The surface this nanobody covers on its target, a DUF721 domain-containing protein from unclassified Candidatus Gracilibacteria, is mostly helical, with nonpolar side chains set among polar and charged ones. All structures and binding outcomes here come from a model's predictions, and none has been measured in the lab.

Target sequence: MKIGAGKLFQGREDVVIKSILWNTVIEVFNTEKNIDVTPYLISVRLNAKVIFVKTTNPLINTELLLLDQKIKKLFSEKLKKVGIVFYDFEVKYI

Starting nanobody: QVQLVETGGGLVQPGGSLRLSCTASGFPLSVFAVTWYRQAPGKQRELVAVIYTTGDRTNYTDSVRGRFTISRDNTKNMVYLQMNSLKPEDTAVYYCNVPYPGSWGQGTQVTVSS

The two are predicted to dock like this:
């Protein structure tokens, strides 16, 4: 599989994608709940077209799932601004 | 890991002002909420201010509210922390970061002393 304009671009793009999603989760949660969710976030992992957001407990996962469409919308807007093509993805809160 | 570079620290007397600057090479800060943190010797790193991407919403820790202003200039790829009415308890190394697990930069030292 070839991604981007060189062998190293994929590694940098994956890091950028994960960082943008992590940031987007925090921003949407703050906008909608007025709470900083950062202490409850453990990791973001990208496997093909699925992004796994690991959190500290199931109640946070439930809240994030309720915000999933807003998270995906803002995330996609940010990816467009940086010129990253990444579509047909899913986000799972675990 | 996304890393940022901090500048603008220095020695200043109580009541003085400093402006800290934060930038990243090779990626736009305009898509990130950017946070300033500080760490005094022997203390844990604490949040100071955050600026979000939507509507330039900001938040501040209580001890700096009204004295510090976080702002951004996306055309220059910069985030700033304007610090006014500085107090000795503001003495710390200041860091800017995007909220993502990763490495911290070197920071910039702010020392408020008579």
């Amino acid at each position: 599989m070839k991604i981007g304009a060189g062998k190293l671009f994929q590694g940098r793009e994956d890091v950028v994608i994960k960082s943008i999603l992590w940031n987007t989760v925090i921003e949407v949660f703050n906008t909608e709940k007025n709470i900083d969710v950062t202490p409850y976030l453990i990791s973001v992992r990208l496997n093909a077209k699925v992004i796994f957001v690991k959190t500290t407990n199931p109640l946070i996962n439930t809240e994030l799932l309720l915000l999933d469409q807003k998270i995906k919308k803002l995330f996609s807007e940010k990816l467009k601004k940086v010129g990253i093509v990444f579509y047909d993805f899913e986000v799972k809160y675990i | 890991q996304v890393q940022l570079v901090e500048t603008g620290g220095g020695l200043v007397q109580p009541g003085g002002s400093l402006r800290l600057s934060c930038t990243a090479s090779g990626f736009p800060l305009s898509v990130f909420a950017v946070t300033w943190y500080r760490q005094a010797p022997g203390k844990q790193r604490e949040l100071v201010a955050v600026i979000y991407t939507t509507g330039d919403r900001t938040n501040y820790t209580d001890s700096v509210r009204g004295r510090f202003t976080i702002s951004r200039d996306n055309t220059k790829n910069m985030v700033y922390l304007q610090m006014n009415s500085l107090k000795p308890e503001d003495t710390a190394v200041y860091y800017c970061n995007v909220p993502y697990p990763g490495s911290w930069g070197q920071g910039t030292q702010v020392t408020v002393s008579s």

Numbering is sequential along each chain and follows no antibody scheme. At the start, the binder's CDR1 lies against target S19, I20, N23, K78, K81 and V82. CDR2 meets target E27 and N30, and CDR3 rests on target K18, S19, W22 and I26. Each candidate is made from the best design so far, the working design, and compared with it.

## Candidate 1: G26F

With G26F in CDR1, predicted affinity rises. The glycine has no steady contact, whereas the phenylalanine reaches target loop residues L8 and R12. A leucine and the long aliphatic stem of an arginine are both reasonable partners for a ring.

The pose also shifts. Binder F27 and P28 pick up target S19 and V16 respectively, while binder A33 and Y52 lose their hold, so the gain may not be purely local. F26 enters the working design.

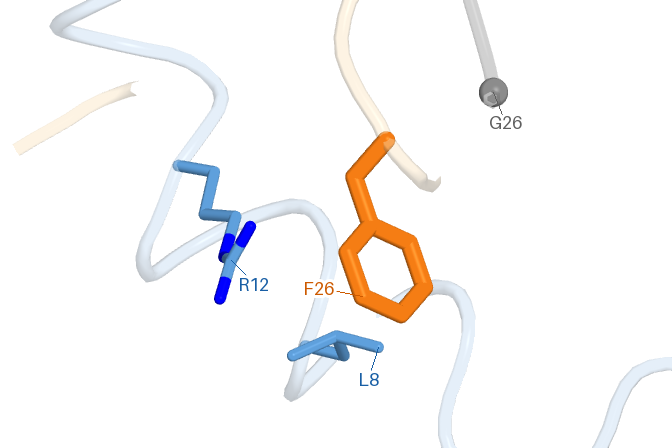
G26F beside target L8 and R12, with the old side chain in gray, the new one in orange and target residues in blue. Only one of the repeated predictions is pictured each time, with dashes for its possible hydrogen bonds; only those that persist from model to model count as bonds in the text.

## Candidate 2: Y52W

Y52W in CDR2 is favored by the calculation. In the shifted pose the tyrosine has no stable partner, but tryptophan lies across target I26, E27 and N30, probably because its broader ring system covers more of the helix. The backbones of binder A33 and T53 also gain hydrogen bonds to target N23 and E27 respectively. W52 is carried forward.

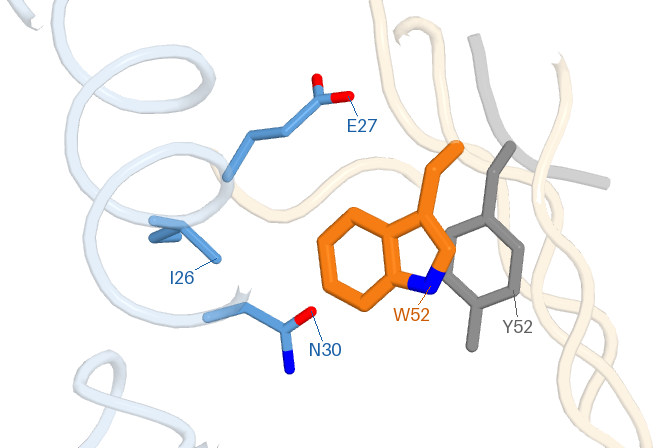
Y52W with target I26, E27 and N30.

## Candidate 3: F27G and Y100M

Computed binding goes down when F27G in CDR1 is paired with Y100M in CDR3. Glycine gives up the phenylalanine's packing on target V16 and S19. Methionine still touches target S19 and W22 but misses K18 and V44, which the tyrosine reaches. Losing either ring could be responsible, and neither substitution is kept.

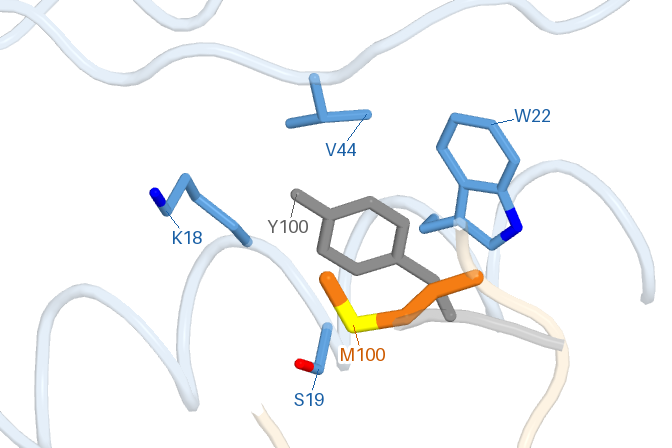
Y100M with target K18, S19, W22 and V44.

## Candidate 4: F32I

F32I in CDR1 leaves predicted affinity about level. The phenylalanine spans target S19, I20 and N23, while the shorter isoleucine touches only N23. Gains elsewhere may compensate, including hydrogen bonds from binder T53 to target K78 and from the binder's Y100 backbone to target S19. The working design retains F32.

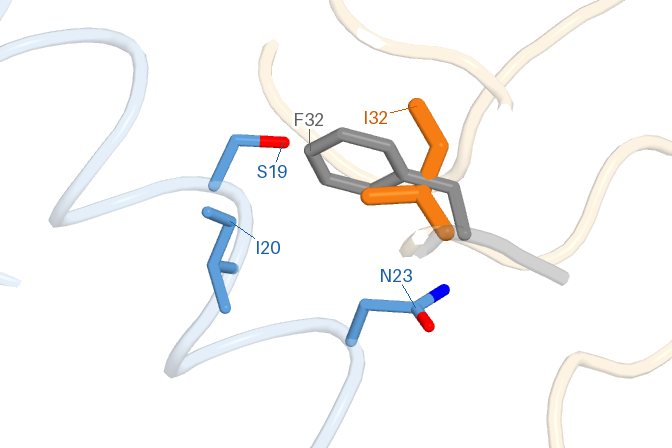
F32I with target S19, I20 and N23.

## Candidate 5: S30F and Y100I

The pairing of S30F in CDR1 with Y100I in CDR3 is disfavored by the calculation. The new phenylalanine settles on target K81 and V82, which serine only grazes. Isoleucine, like methionine before it, keeps target S19 and W22 but loses K18 and V44. That recurring loss suggests tyrosine's reach matters, although both replacements come with a second change. The pair is dropped.

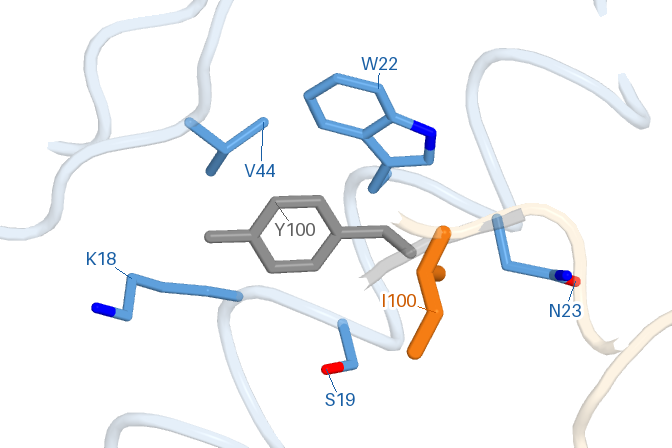
Y100I with target K18, S19, W22, N23 and V44.

## Candidate 6: T54V and P99G

Predicted affinity rises sharply with T54V in CDR2 and P99G in CDR3. Valine is close to threonine in shape but has no hydroxyl. It loses the side-chain hydrogen bond to target E27, keeps the backbone one, and gains a nonpolar partner in target L74.

Glycine gives up proline's packing on target I26 and makes a backbone hydrogen bond to W22, while the backbone of binder V98 bonds to target N23. Removing the proline ring plausibly lets the loop sit better against the helix. This candidate cannot divide the credit, and both substitutions join the working design.

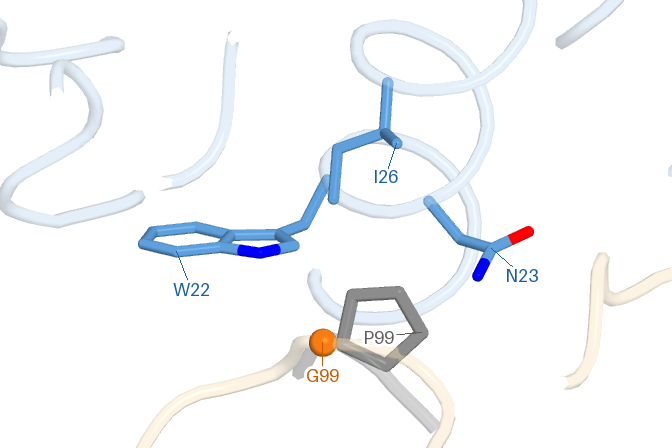
P99G with target W22, N23 and I26.

## Candidate 7: W52Y and T53S

Together, W52Y and T53S in CDR2 send computed binding far down. Tyrosine stays on target E27 but loses tryptophan's contact with N30. Serine preserves the hydrogen bonds to E27, yet without threonine's methyl group it no longer packs against target E27 or K78. Since the polar bonds survive, thinner packing is the likely cause. Both are discarded.

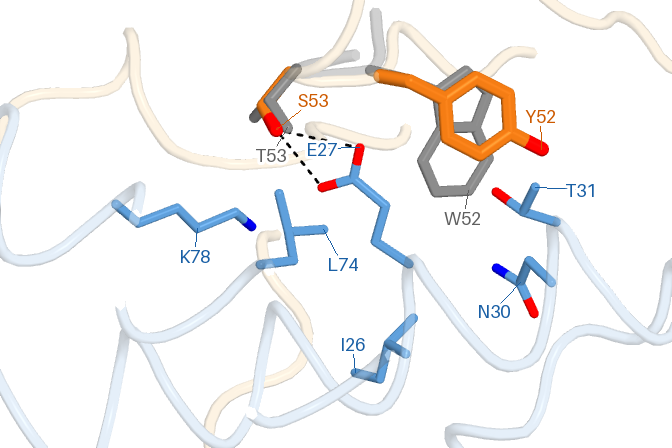
W52Y and T53S with target I26, E27, N30, T31, L74 and K78.

## Candidate 8: V31L and A33S

The calculation is essentially indifferent to V31L plus A33S, both in CDR1. Leucine keeps valine's backbone hydrogen bond to target K78 and its packing on K78, K81 and V82, but loses I20. Serine adds a side-chain hydrogen bond to target N23. Nearby contacts reshuffle with no net benefit, and the working design stays as it is.

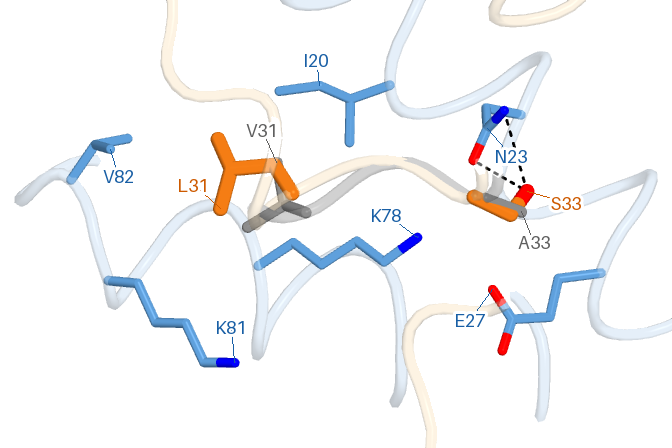
V31L and A33S with target I20, N23, E27, K78, K81 and V82.

## Candidate 9: A33S

On its own, A33S makes no real difference to computed binding. The hydroxyl again bonds to target N23, alongside the backbone bond that alanine already makes, and binder T53 loses its packing on target E27. A new hydrogen bond replaces bonds to water, which may be why it earns so little. Alanine stays.

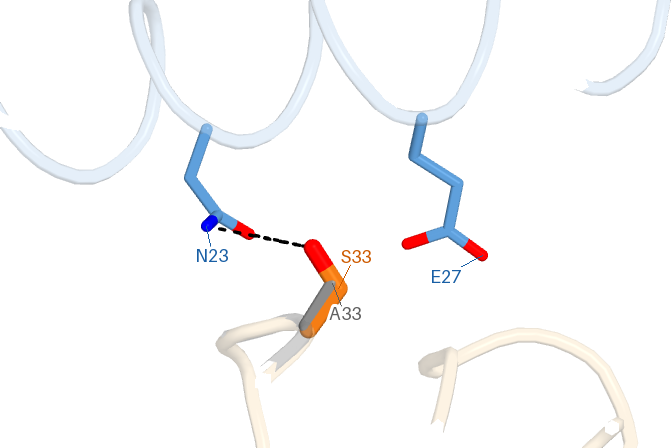
A33S with target N23 and E27.

## Candidate 10: W52Y and P101F

Predicted affinity falls steeply with W52Y in CDR2 and P101F in CDR3. Here tyrosine keeps contact with target E27 and N30 and even hydrogen-bonds to N30. Phenylalanine trades proline's contact with target W22 for V15 and S19. These contacts do not explain so large a drop, though it is the second to involve replacing W52. Neither change is adopted.

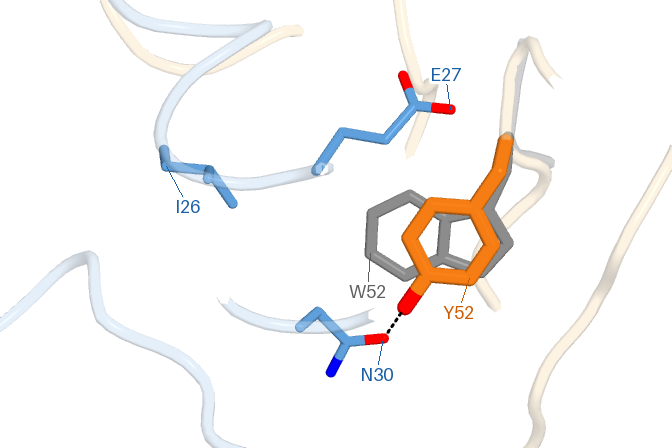
W52Y with target I26, E27 and N30.

## Candidate 11: N59D and G102N

Computed binding goes up with N59D in CDR2 and G102N in CDR3. Aspartate only brushes target N30, where asparagine has no steady contact, and position 102 has no stable partner before or after.

The clearer changes are elsewhere in CDR3. Binder Y100 gains a backbone hydrogen bond to target S19 and packing on V44, and binder P101 moves from target W22 to V15. An indirect effect on the loop is plausible, but cannot be assigned to either substitution. Both go into the working design.

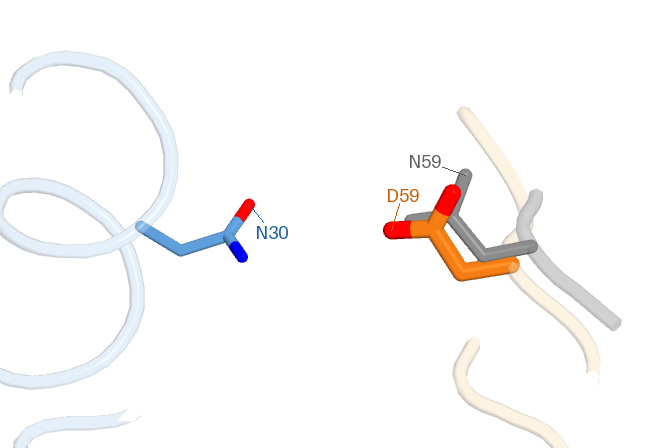
N59D with target N30.

## Candidate 12: F27L

Predicted affinity holds roughly steady with F27L in CDR1. Leucine touches only target V16, where phenylalanine also covers V15 and S19. Other contacts come and go, including a new backbone hydrogen bond from binder S25 to target Q10 that may offset the loss. A smaller hydrophobic residue seems tolerable here, but F27 remains.

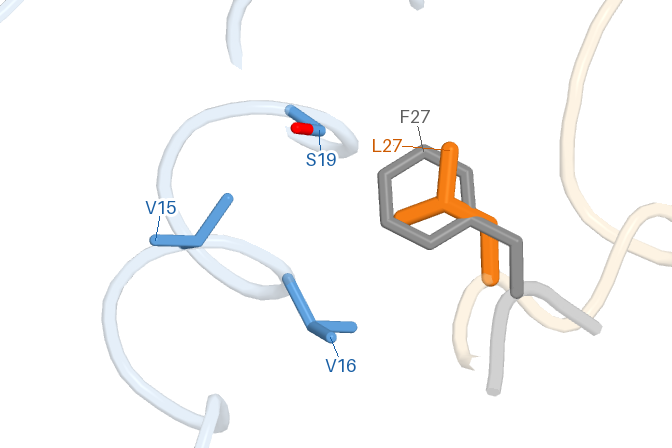
F27L with target V15, V16 and S19.

## Candidate 13: G99P

Restoring the CDR3 proline with G99P is disfavored by the calculation. Proline packs on target N23 and I26, but the backbone hydrogen bonds from position 99 to target W22 and from binder V98 to target N23 both disappear. Proline has no amide hydrogen and restricts the backbone, which probably prevents that arrangement. This single change shows that glycine contributes in its own right, and it is retained.

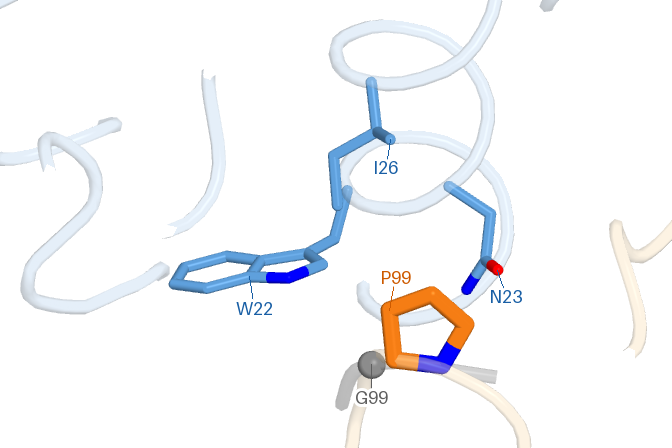
G99P with target W22, N23 and I26.

## Candidate 14: A33Y and P101T

With A33Y in CDR1 and P101T in CDR3, predicted affinity falls. Tyrosine keeps the backbone bond to target N23 and adds packing on N23, I26 and E27, but binder W52 loses I26, hinting that the rings compete for space. Threonine gives up proline's contact with target V15 and only skims T38, while binder Y100 slips off target K18. Either substitution could be at fault, and both are set aside.

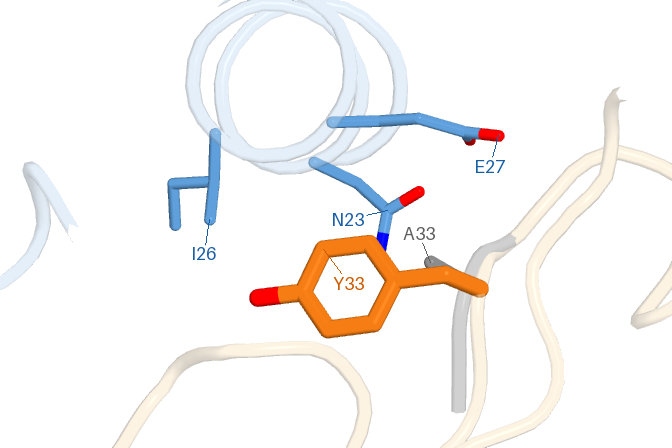
A33Y with target N23, I26 and E27.

## Candidate 15: F26Y

F26Y in CDR1 leaves computed binding much as it was. Either ring rests on target R12, and the added hydroxyl finds no steady partner, so the ring itself appears to be what counts. The working design keeps F26.

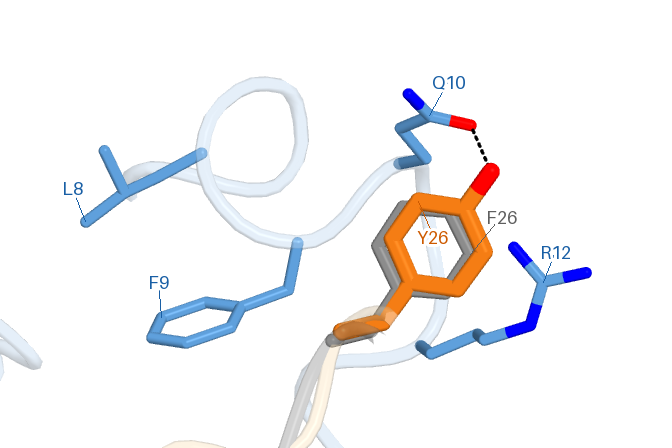
F26Y with target L8, F9, Q10 and R12.

## Candidate 16: V31Y

The calculation strongly disfavors V31Y in CDR1. Tyrosine retains the backbone bond to target K78 and contact with K81 and V82, but loses valine's packing on I20 and K78. Binder F27 also comes away from target V15 and V16. Leucine, in candidate 8, loses I20 with no net penalty, so the likelier problem is a ring too bulky for this spot between the helices. Valine stays.

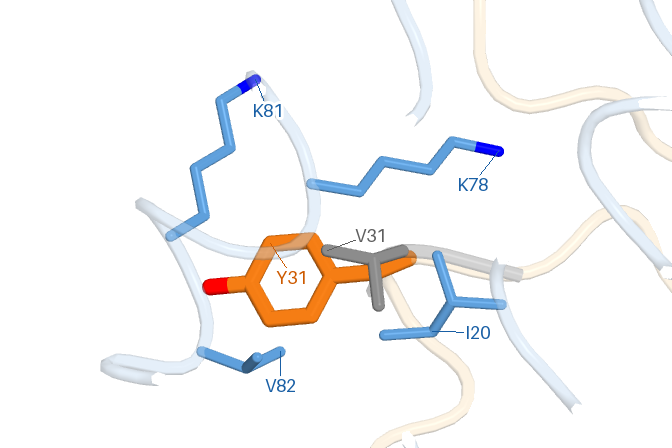
V31Y with target I20, K78, K81 and V82.

## Candidate 17: W52L and V54R

Computed binding drops a long way with W52L and V54R in CDR2. Leucine touches only target E27, losing tryptophan's contacts with I26 and N30. Arginine preserves valine's backbone bond to target E27 and its contact with L74, but forms no steady salt bridge. The pose shifts, and CDR1 loses contacts with target F9, V15 and I20. Reduced coverage at position 52 is a plausible cause, though arginine may contribute. Neither is kept.

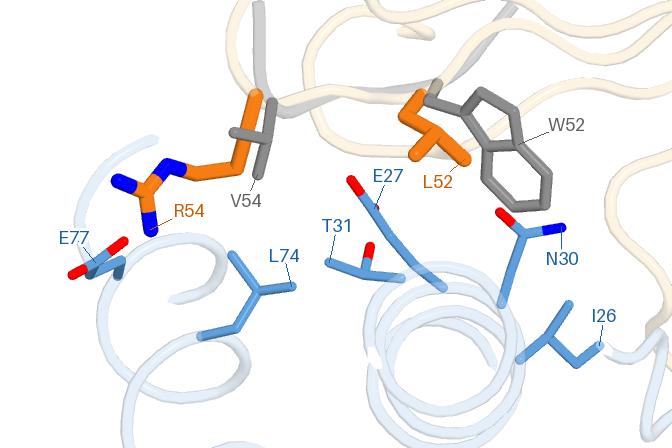
W52L and V54R with target I26, E27, N30, T31, L74 and E77.

## Candidate 18: W52Y

W52Y alone lowers predicted affinity sharply. Tyrosine packs on target E27 and N30 and hydrogen-bonds to N30, but misses I26, and binder F27 and P101 both lose target V15. The hydrogen bond apparently cannot make up for tryptophan's larger surface. This substitution could therefore account for much of the decline in candidates 7 and 10, and W52 stays.

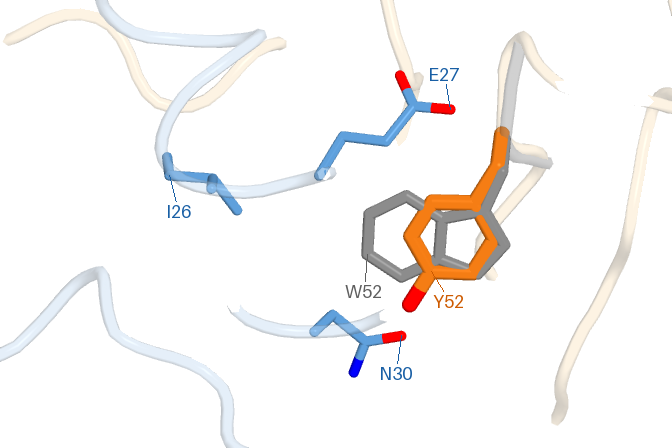
W52Y with target I26, E27 and N30.

## The resulting design

The best design overall is candidate 11, carrying G26F, Y52W, T54V, N59D, P99G and G102N. Its predicted binding is far stronger than that of the starting nanobody, and its interface is modelled with confidence.

Final sequence: QVQLVETGGGLVQPGGSLRLSCTASFFPLSVFAVTWYRQAPGKQRELVAVIWTVGDRTDYTDSVRGRFTISRDNTKNMVYLQMNSLKPEDTAVYYCNVGYPNSWGQGTQVTVSS

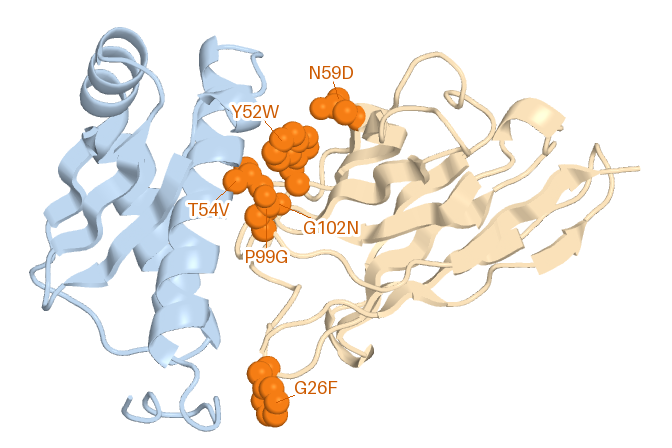
The final complex, with the target in pale blue, the binder in pale orange and the side chains that differ from the start as orange spheres.

## What this target wants

The predictions favor broad packing along the target's helices, supported by backbone hydrogen bonds. The clearest preference is tryptophan at binder position 52, over target I26, E27 and N30. Next to it, binder T53 and V54 bond to target E27 and pack on K78 and L74 respectively, although neither is tested alone.

In CDR3, the calculation favors glycine at 99, with the loop's backbone bonding to target W22 and N23. Binder Y100 is worth keeping for its reach to target K18 and V44, though that evidence comes from paired changes. Binder D59 and N102 are favored as a pair, for reasons that remain uncertain.

In CDR1, the predictions favor an aromatic ring at 26 against target R12, and a compact aliphatic residue at 31 against target K78, K81 and V82. Binder positions 27 and 32 tolerate smaller hydrophobic side chains, and alanine or serine serves at 33.

The computed results argue against shrinking W52, restoring proline at 99 or placing tyrosine at 31. They also give little reason to chase extra side-chain hydrogen bonds, especially at the expense of packing.